Side-chain choices for a nanobody against a Fusobacterium DUF1971 protein

The target, a DUF1971 domain-containing protein from Fusobacterium: MFQSEQLPVNLKKIGETPIMSEKDILKEIVESHTSPKGKYGYLVIIEGTADFVWEDEPDKIYTADKHHPIVIFPERKHHVIITGPVKLKVEFYSDNIEFLSPDIEASASEVTAEKIKEKIDKGEA

The starting binder, a nanobody: EVQLVESGGGLVQPGGSLRLSCAASGVTFSNNYMGWFRQAPGKGREFVATHNRYEILDRTNYADSVKGRFTISRDNAGNSVYLQMNSLRAEDTAVYYCLFRYRDESRGGKTYQYWGQGTQVTVSS

Predicted complex (target, then binder):
């Protein structure tokens, strides 16, 4: 019913979606997809509920609510089920090992987004 | 009392087509999650295709192994779901189960889930 997982303590938050409702939630968030290697999602419910399913464990559909977020493991295919009014967001976390470079700690600086984008464009991220 | 009636399974040659039907009776919720899961001998149940309806918003999800070959659809009342299965392959041989899941606001927002008894699909030359 509820997920019992916790985010690993060594992860850093690297981004998040805006808060979305059942009427404007992006298809990329609710439809079947996977997170890339080393990148965790964290489904956070602000109001209401949503359901979550691992496509390799279809017998176990989890409910997410204000007190029960969902830890989304990297590389595991899933989708979100909208069954009622909800406000939610997805936070993204990484241990930085997949994005590590000599400049990764500089990504916490005021030019962080530009450094990360440059590395992605070079195929290093 | 909710009941799911699955039909449309059978024996078909590779490259053939089948259409599965699932009707949920004893319930009138238009906001729901319905779809198809399958189980081959000696394997766990796997996700095939689902349709999540909330108000006027419909969301579909497909397993990668069936994208482009299978199409999930739903009747206007929203309590029946169909799976059009084209270009069938031997690896599609399985028992196909219908799932129906909904949230009952009149019962404190509790979620209810029902499985059909399954319909056999056999793809063999």
């Amino acid at each position: 019913m509820f997920q019992s997982e916790q985010l690993p303590v060594n992860l850093k938050k690297i981004g998040e979606t805006p808060i979305m409702s059942e009427k404007d939630i992006l298809k990329e968030i609710v439809e079947s997809h996977t997170s890339p290697k080393g990148k965790y999602g964290y489904l956070v419910i602000i109001e209401g509920t949503a359901d979550f399913v691992w496509e390799d464990e279809p017998d176990k559909i989890y409910t997410a609510d204000k007190h029960h977020p969902i830890v989304i493991f990297p590389e595991r295919k899933h989708h979100v089920i909208i069954t009622g009014p909800v406000k939610l967001k997805v936070e993204f976390y990484s241990d930085n090992i997949e994005f590590l470079s000599p400049d990764i700690e500089a990504s916490a600086s005021e030019v962080t987004a530009e450094k990360i984008k440059e590395k992605i464009d070079k195929g290093e991220a | 009392e909710v009941q799911l009636v699955e039909s449309g399974g059978g024996l078909v040659q590779p490259g053939g087509s089948l259409r599965l039907s699932c009707a949920a009776s004893g319930v009138t919720f238009s906001n729901n999650y319905m779809g198809w899961f399958r189980q081959a001998p000696g394997k766990g149940r796997e996700f095939v295709a689902t349709h999540n309806r909330y108000e006027i918003l419909d969301r579909t999800n497909y397993a990668d192994s069936v994208k482009g070959r299978f199409t999930i659809s739903r009747d206007n009342a929203g309590n029946s779901v169909y799976l059009q299965m084209n270009s069938l392959r031997a690896e599609d041989t399985a028992v196909y189960y219908c799932l129906f899941r909904y949230r009952d606001e009149s019962r404190g927002g509790k979620t209810y889930q029902y499985w059909g008894q399954g319909t056999q699909v056999t793809v063999s030359s």

The site is built from target strands carrying Asp51, Thr63, His79 and Ile81, a helix carrying Val30, and loops that include Glu22, Lys23, Pro58, Asp59, Ile61 and Ile82 through Pro85. The nanobody meets it with its framework and its three variable loops, CDR1 to CDR3. Numbering runs sequentially along each chain, with no antibody scheme.

Every structure and binding effect here is a computer prediction, not a measurement. Each design is made from the best so far, called the parent, and compared with it.

The binder's Tyr54, in CDR2, lies against the target's Glu22 and Ile82 through Pro85. Tyr54Ser would impair recognition of the target: true? True, predicted recognition is impaired, and the parent stays. The model cannot place this design reliably. Serine is probably too small to cover the surface that the ring spans.

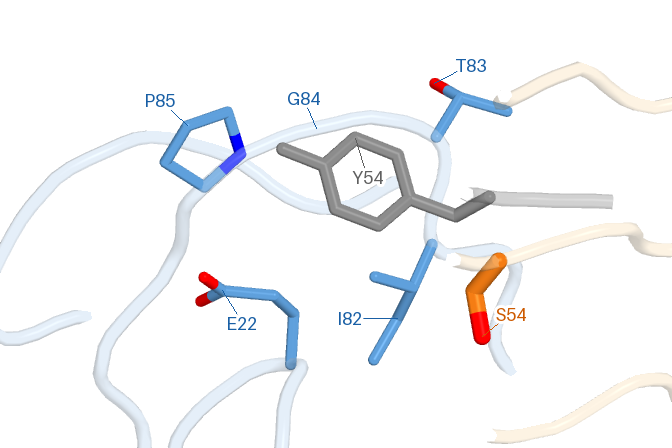
Tyr54Ser beside target Glu22 and Ile82 through Pro85, with the old side chain gray, the new one orange and target residues blue. Each close-up shows one of several predicted models, with close polar atoms joined by dashes; the description keeps to bonds found in a majority of the models.

Asn52, also in the binder's CDR2, rests on target Ile81 and Ile82 and hydrogen-bonds to the Ile82 backbone. Is binding enhanced by Asn52Arg? No, predicted binding is diminished, and the replacement is dropped. No dependable arrangement emerges, perhaps because a long, charged side chain fits poorly so close to the target's backbone and two isoleucines.

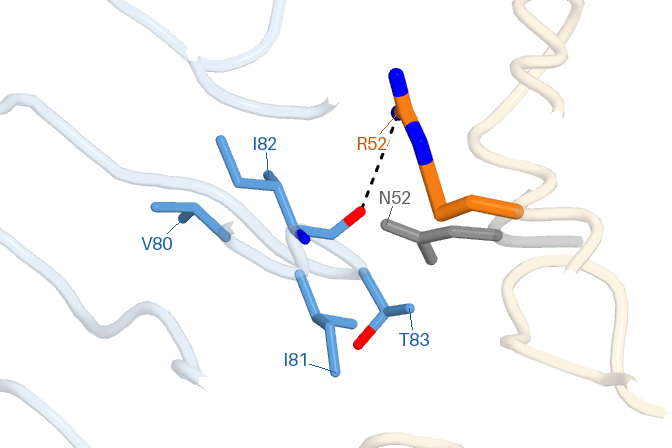
Asn52Arg beside target Val80 through Thr83.

In CDR3, the binder's Arg103 hydrogen-bonds to target Thr49. Does Arg103His strengthen the binder's hold? No, modelled binding gets much weaker, so the arginine stays. The binding geometry becomes uncertain. Histidine is shorter and mostly uncharged, which may suit this patch poorly given the acidic target Asp51 nearby.

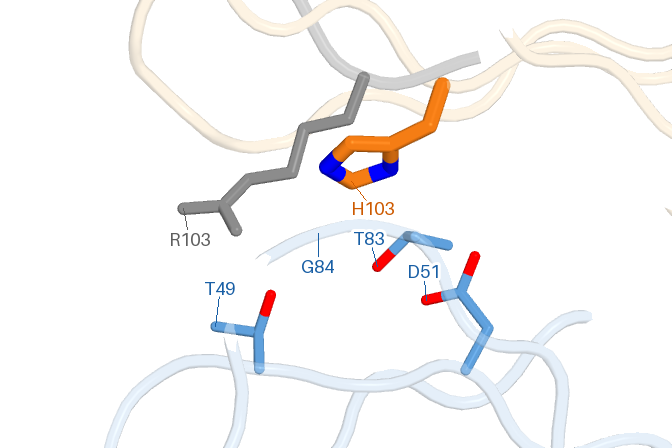
Arg103His beside target Thr49, Asp51, Thr83 and Gly84.

The binder's Arg101, in CDR3, forms a salt bridge with target Asp51 and leans on Ile61, while its Tyr54 covers the target's Ile82 to Pro85 stretch. With Tyr54Val+Arg101Ile, is binding tightened or loosened? Greatly loosened, by the look of the prediction, and neither replacement is kept. The model finds no convincing fit. A broad ring and a charge pair are removed together, so their shares of the loss cannot be separated.

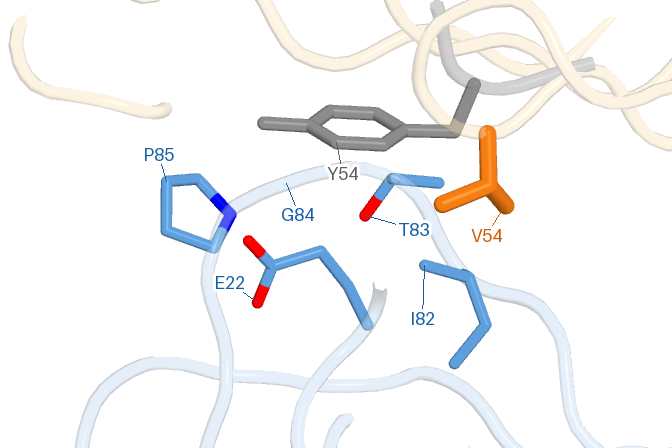
Tyr54Val laid onto the parent's pose, beside target Glu22 and Ile82 through Pro85.

Arg107 and Lys110, in the binder's CDR3, make no lasting contact with the target. Arg107Ser+Lys110Ser would impair recognition: true? Not true; predicted recognition improves, and this design becomes the parent. Neither serine engages the target either. Elsewhere, binder Leu57 gains contact with target Ile82, binder Arg59 loses its hydrogen bond to the target's Glu22 backbone, and binder Glu55 comes near that similarly charged Glu22. These contacts do not explain the gain. An indirect effect on the CDR3 loop is possible, and neither replacement can take the credit alone.

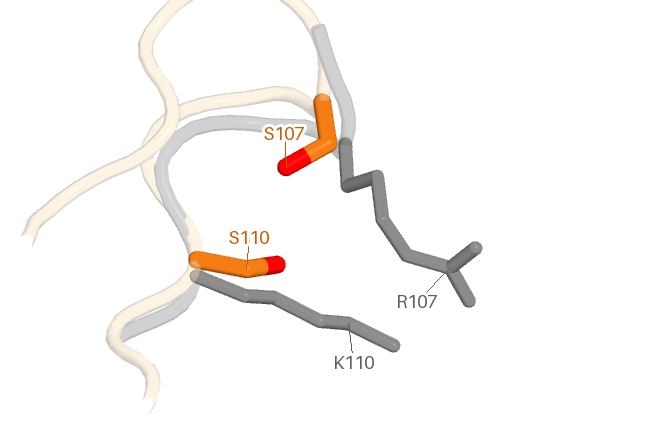
The binder's Arg107Ser and Lys110Ser, with no target residue close enough to be drawn.

The binder's Thr50, in CDR2, just brushes target His79, and its Glu105, in CDR3, grazes target Gly84 and Pro85. Is binding enhanced by Thr50Leu+Glu105Leu? No, computed binding is sharply diminished, and the pair is discarded. The design has no reliable placement. Leucine might crowd position 50 or leave an oily group exposed at 105, but the contacts do not settle the cause.

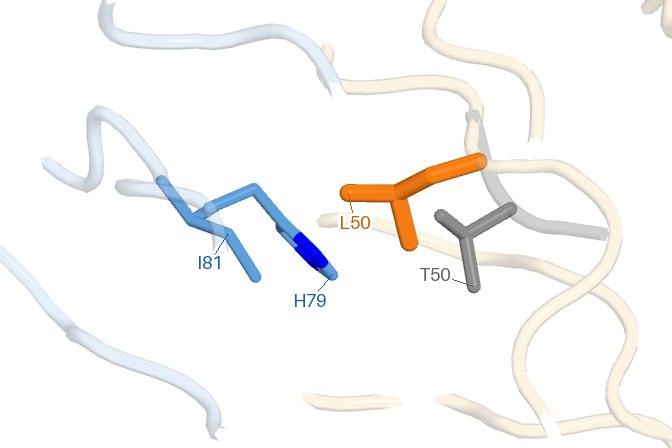
Thr50Leu beside target His79 and Ile81.

Tyr33, in the binder's CDR1, hydrogen-bonds to target His79 and presses against both His79 and Ile81. Does Tyr33Arg strengthen the hold? No, predicted binding gets far weaker, and tyrosine remains. The model cannot settle on a complex. Arginine can donate hydrogen bonds, but a flexible, charged chain is probably a poor substitute for a flat ring against histidine and isoleucine.

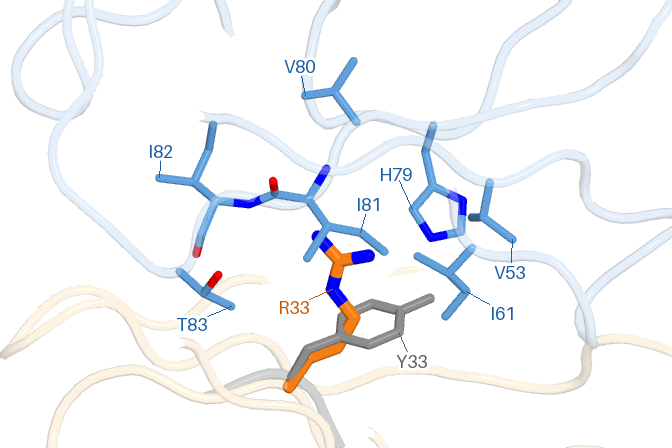
Tyr33Arg laid onto the parent's pose, beside target Val53, Ile61 and His79 through Thr83.

The binder's Arg101 still pairs with target Asp51 and lies along Ile61. With Arg101Asp, is binding tightened or loosened? Loosened a great deal, according to the model, so the parent is unchanged. No trustworthy pose is found. The charge reversal likely turns attraction to Asp51 into repulsion, and the short side chain offers little to Ile61.

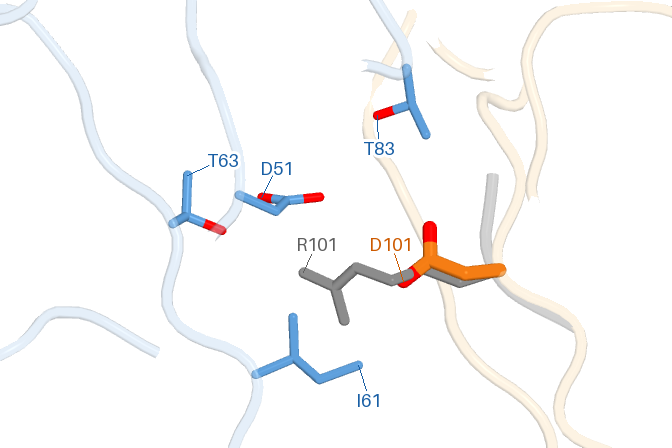
Arg101Asp laid onto the parent's pose, beside target Asp51, Ile61, Thr63 and Thr83.

The binder's Asn52 sits on target Ile81 and Ile82, with a hydrogen bond to the Ile82 backbone. Asn52Thr would impair recognition: true? Not true; recognition is predicted to improve, and Thr52 joins the parent. Threonine only skims target Ile81 through Thr83, so the old hydrogen bond appears dispensable.

Around it, binder Asn61 gains a hydrogen bond to target His79, binder Leu57 rests on target Lys23, and binder Glu55 no longer sits near target Glu22. Against that, binder Arg45 loses its salt bridge to target Asp59, and binder Tyr54 leaves target Ile82. Taken with the arginine result, this suggests that a compact residue at 52 lets its neighbours settle more favorably.

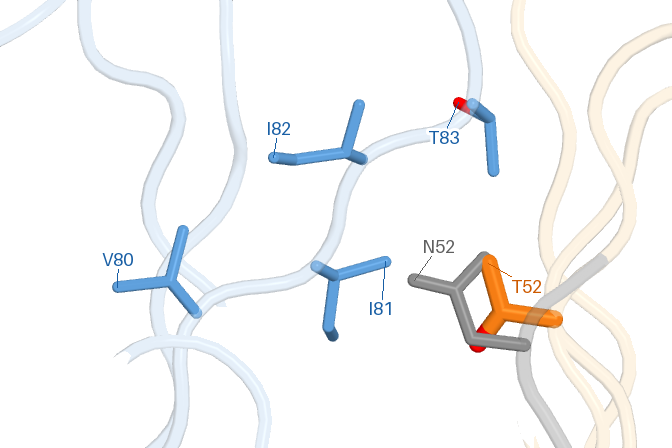
Asn52Thr beside target Val80 through Thr83.

In this parent, binder Tyr33 bonds to target His79 and touches Ile81, while binder Arg101 holds target Asp51 and Ile61. Is binding enhanced by Tyr33Arg+Arg101Lys? No, modelled binding is greatly diminished, and both are rejected. The docking is uncertain. Tyr33Arg was already costly alone, so this design says little about the lysine.

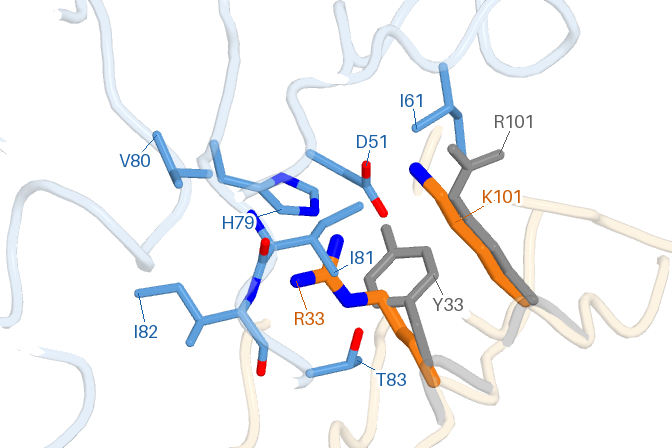
Tyr33Arg+Arg101Lys laid onto the parent's pose, beside target Asp51, Ile61 and His79 through Thr83.

The binder's Leu57, in CDR2, rests against target Lys23, and its Tyr33 meets target His79 and Ile81. Does Tyr33Phe+Leu57Val strengthen the hold? No, binding is computed to be much weaker, and the parent stands. The model gives no dependable complex. Phenylalanine keeps the ring but lacks the hydroxyl that bonds to His79, and valine has less reach toward Lys23. Either loss, or both, could be responsible.

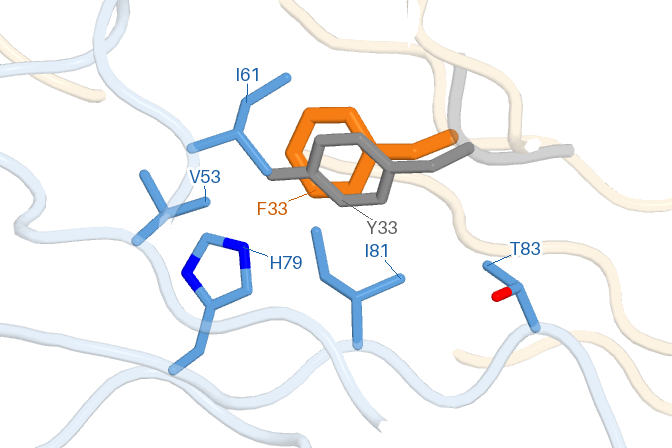
Tyr33Phe beside target Val53, Ile61, His79, Ile81 and Thr83.

In the binder's CDR1, Asn31 makes glancing contact with target Thr83, close to where Tyr33 engages target His79 and Ile81. With Asn31Arg+Tyr33Ile, is binding tightened or loosened? Much loosened, as predicted here, and the pair is set aside. No clear binding mode emerges. Isoleucine supplies neither ring nor hydroxyl, a plausible cause, though the added arginine may contribute.

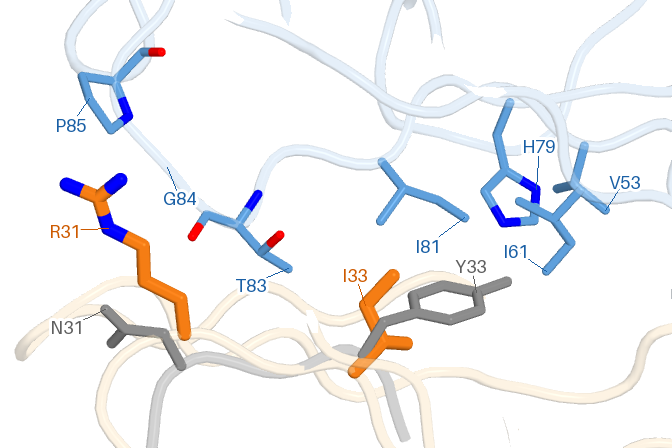
Asn31Arg+Tyr33Ile laid onto the parent's pose, beside target Val53, Ile61, His79, Ile81 and Thr83 through Pro85.

The binder's Leu99, in CDR3, lightly touches target Ile61, as its Asn31 does target Thr83. Asn31Lys+Leu99Gly would impair recognition: true? True, predicted recognition is badly impaired, and neither is carried forward. The binder's placement becomes unreliable, which such faint contacts hardly explain. Glycine may leave the base of CDR3 too flexible, or lysine may be unwelcome at 31.

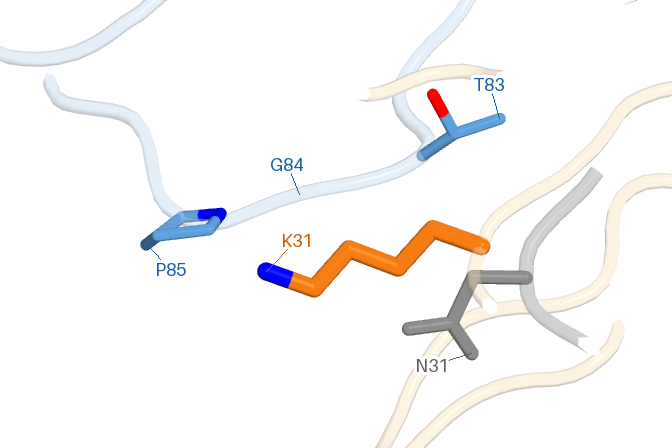
Asn31Lys laid onto the parent's pose, beside target Thr83, Gly84 and Pro85.

Binder Arg101 offers its charged tip to target Asp51 and its stem to Ile61. Is binding enhanced by Arg101Tyr? No, expected binding is strongly diminished, and arginine is retained. The model cannot position the design with confidence. A ring could in principle cover Ile61, but it cannot form the salt bridge, which is the likely loss.

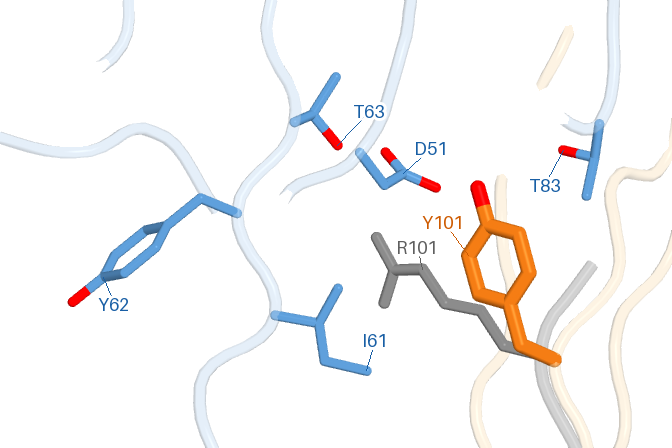
Arg101Tyr laid onto the parent's pose, beside target Asp51, Ile61, Tyr62, Thr63 and Thr83.

The binder's Leu57 lies on target Lys23, and its Thr111, in CDR3, grazes target Asp51 and Thr63. Does Leu57Ile+Thr111Ala strengthen the hold? Yes, it strengthens predicted binding, and this design becomes the parent. Ile57 keeps the Lys23 contact, while Ala111 has no lasting contact with the target. Binder Arg103 gains a hydrogen bond to target Thr63, and binder Arg45 recovers its salt bridge to target Asp59. The smaller residue at 111 may make room for Arg103, though the two replacements are not tested apart.

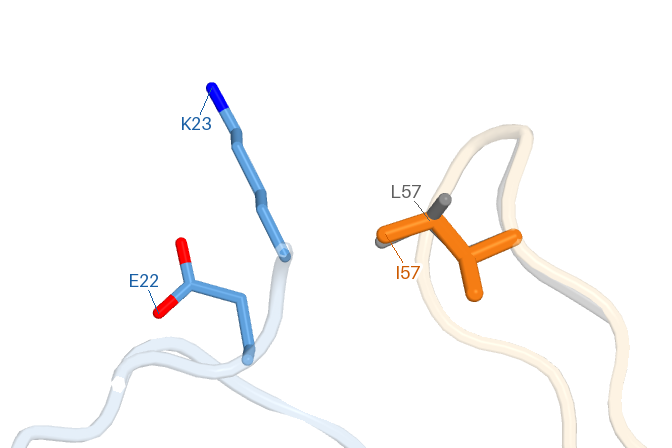
Leu57Ile beside target Glu22 and Lys23.

The binder's Arg101 keeps its salt bridge to target Asp51 and its contact with Ile61. With Arg101Lys, is binding tightened or loosened? Loosened considerably, by the look of the model, so the parent is kept. Lysine still forms the salt bridge and touches both residues, but the binder shifts, and its framework Trp115 loses a hydrogen bond to target Asp59. Positive charge alone seems insufficient. Arginine's longer reach and broad, flat tip may set the geometry in a way that aspartate, tyrosine and lysine cannot.

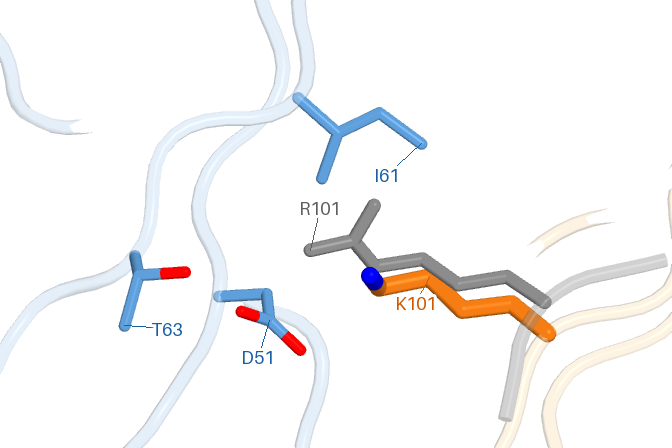
Arg101Lys beside target Asp51, Ile61 and Thr63.

The best design overall carries Asn52Thr+Leu57Ile+Arg107Ser+Lys110Ser+Thr111Ala. Its interface is modelled with confidence, and its predicted binding is far better than that of the start.

Its sequence: EVQLVESGGGLVQPGGSLRLSCAASGVTFSNNYMGWFRQAPGKGREFVATHTRYEIIDRTNYADSVKGRFTISRDNAGNSVYLQMNSLRAEDTAVYYCLFRYRDESSGGSAYQYWGQGTQVTVSS

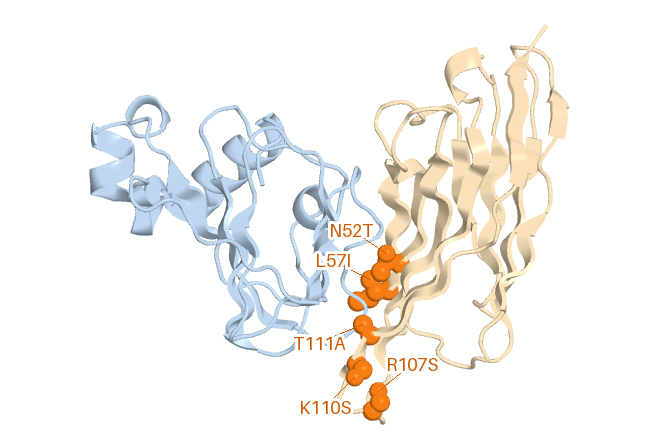
The whole final complex, with the target pale blue, the binder pale orange and side chains that differ from the start as orange spheres.

The predictions favor a binder that keeps Arg101 against target Asp51 and Ile61, with Arg103 alongside, bridging to Asp51 and bonding to target Thr63. They favor tyrosine at binder position 33, for target His79 and Ile81, and at 54, for target Glu22 and Thr83 through Pro85. Binder position 52 does best with a compact threonine, and isoleucine at 57 suits target Lys23. Small residues at 107, 110 and 111 accompany predicted gains, though only as parts of pairs.

Other binder contacts support the modelled interface but are untested: Phe37, Arg45 and Trp115 around target Pro58 and Asp59, Phe47 on target Glu55 and His79, Arg59 at target Glu22 and Val30, and Asn61 at target Val30 through Ser32 and His79.

The predictions discourage giving up either tyrosine, placing a long charged residue at 52, or exchanging Arg101 or Arg103, even for lysine at 101. They also urge caution at lightly touching binder positions such as 31, 50, 99 and 105, where paired replacements bring large predicted losses.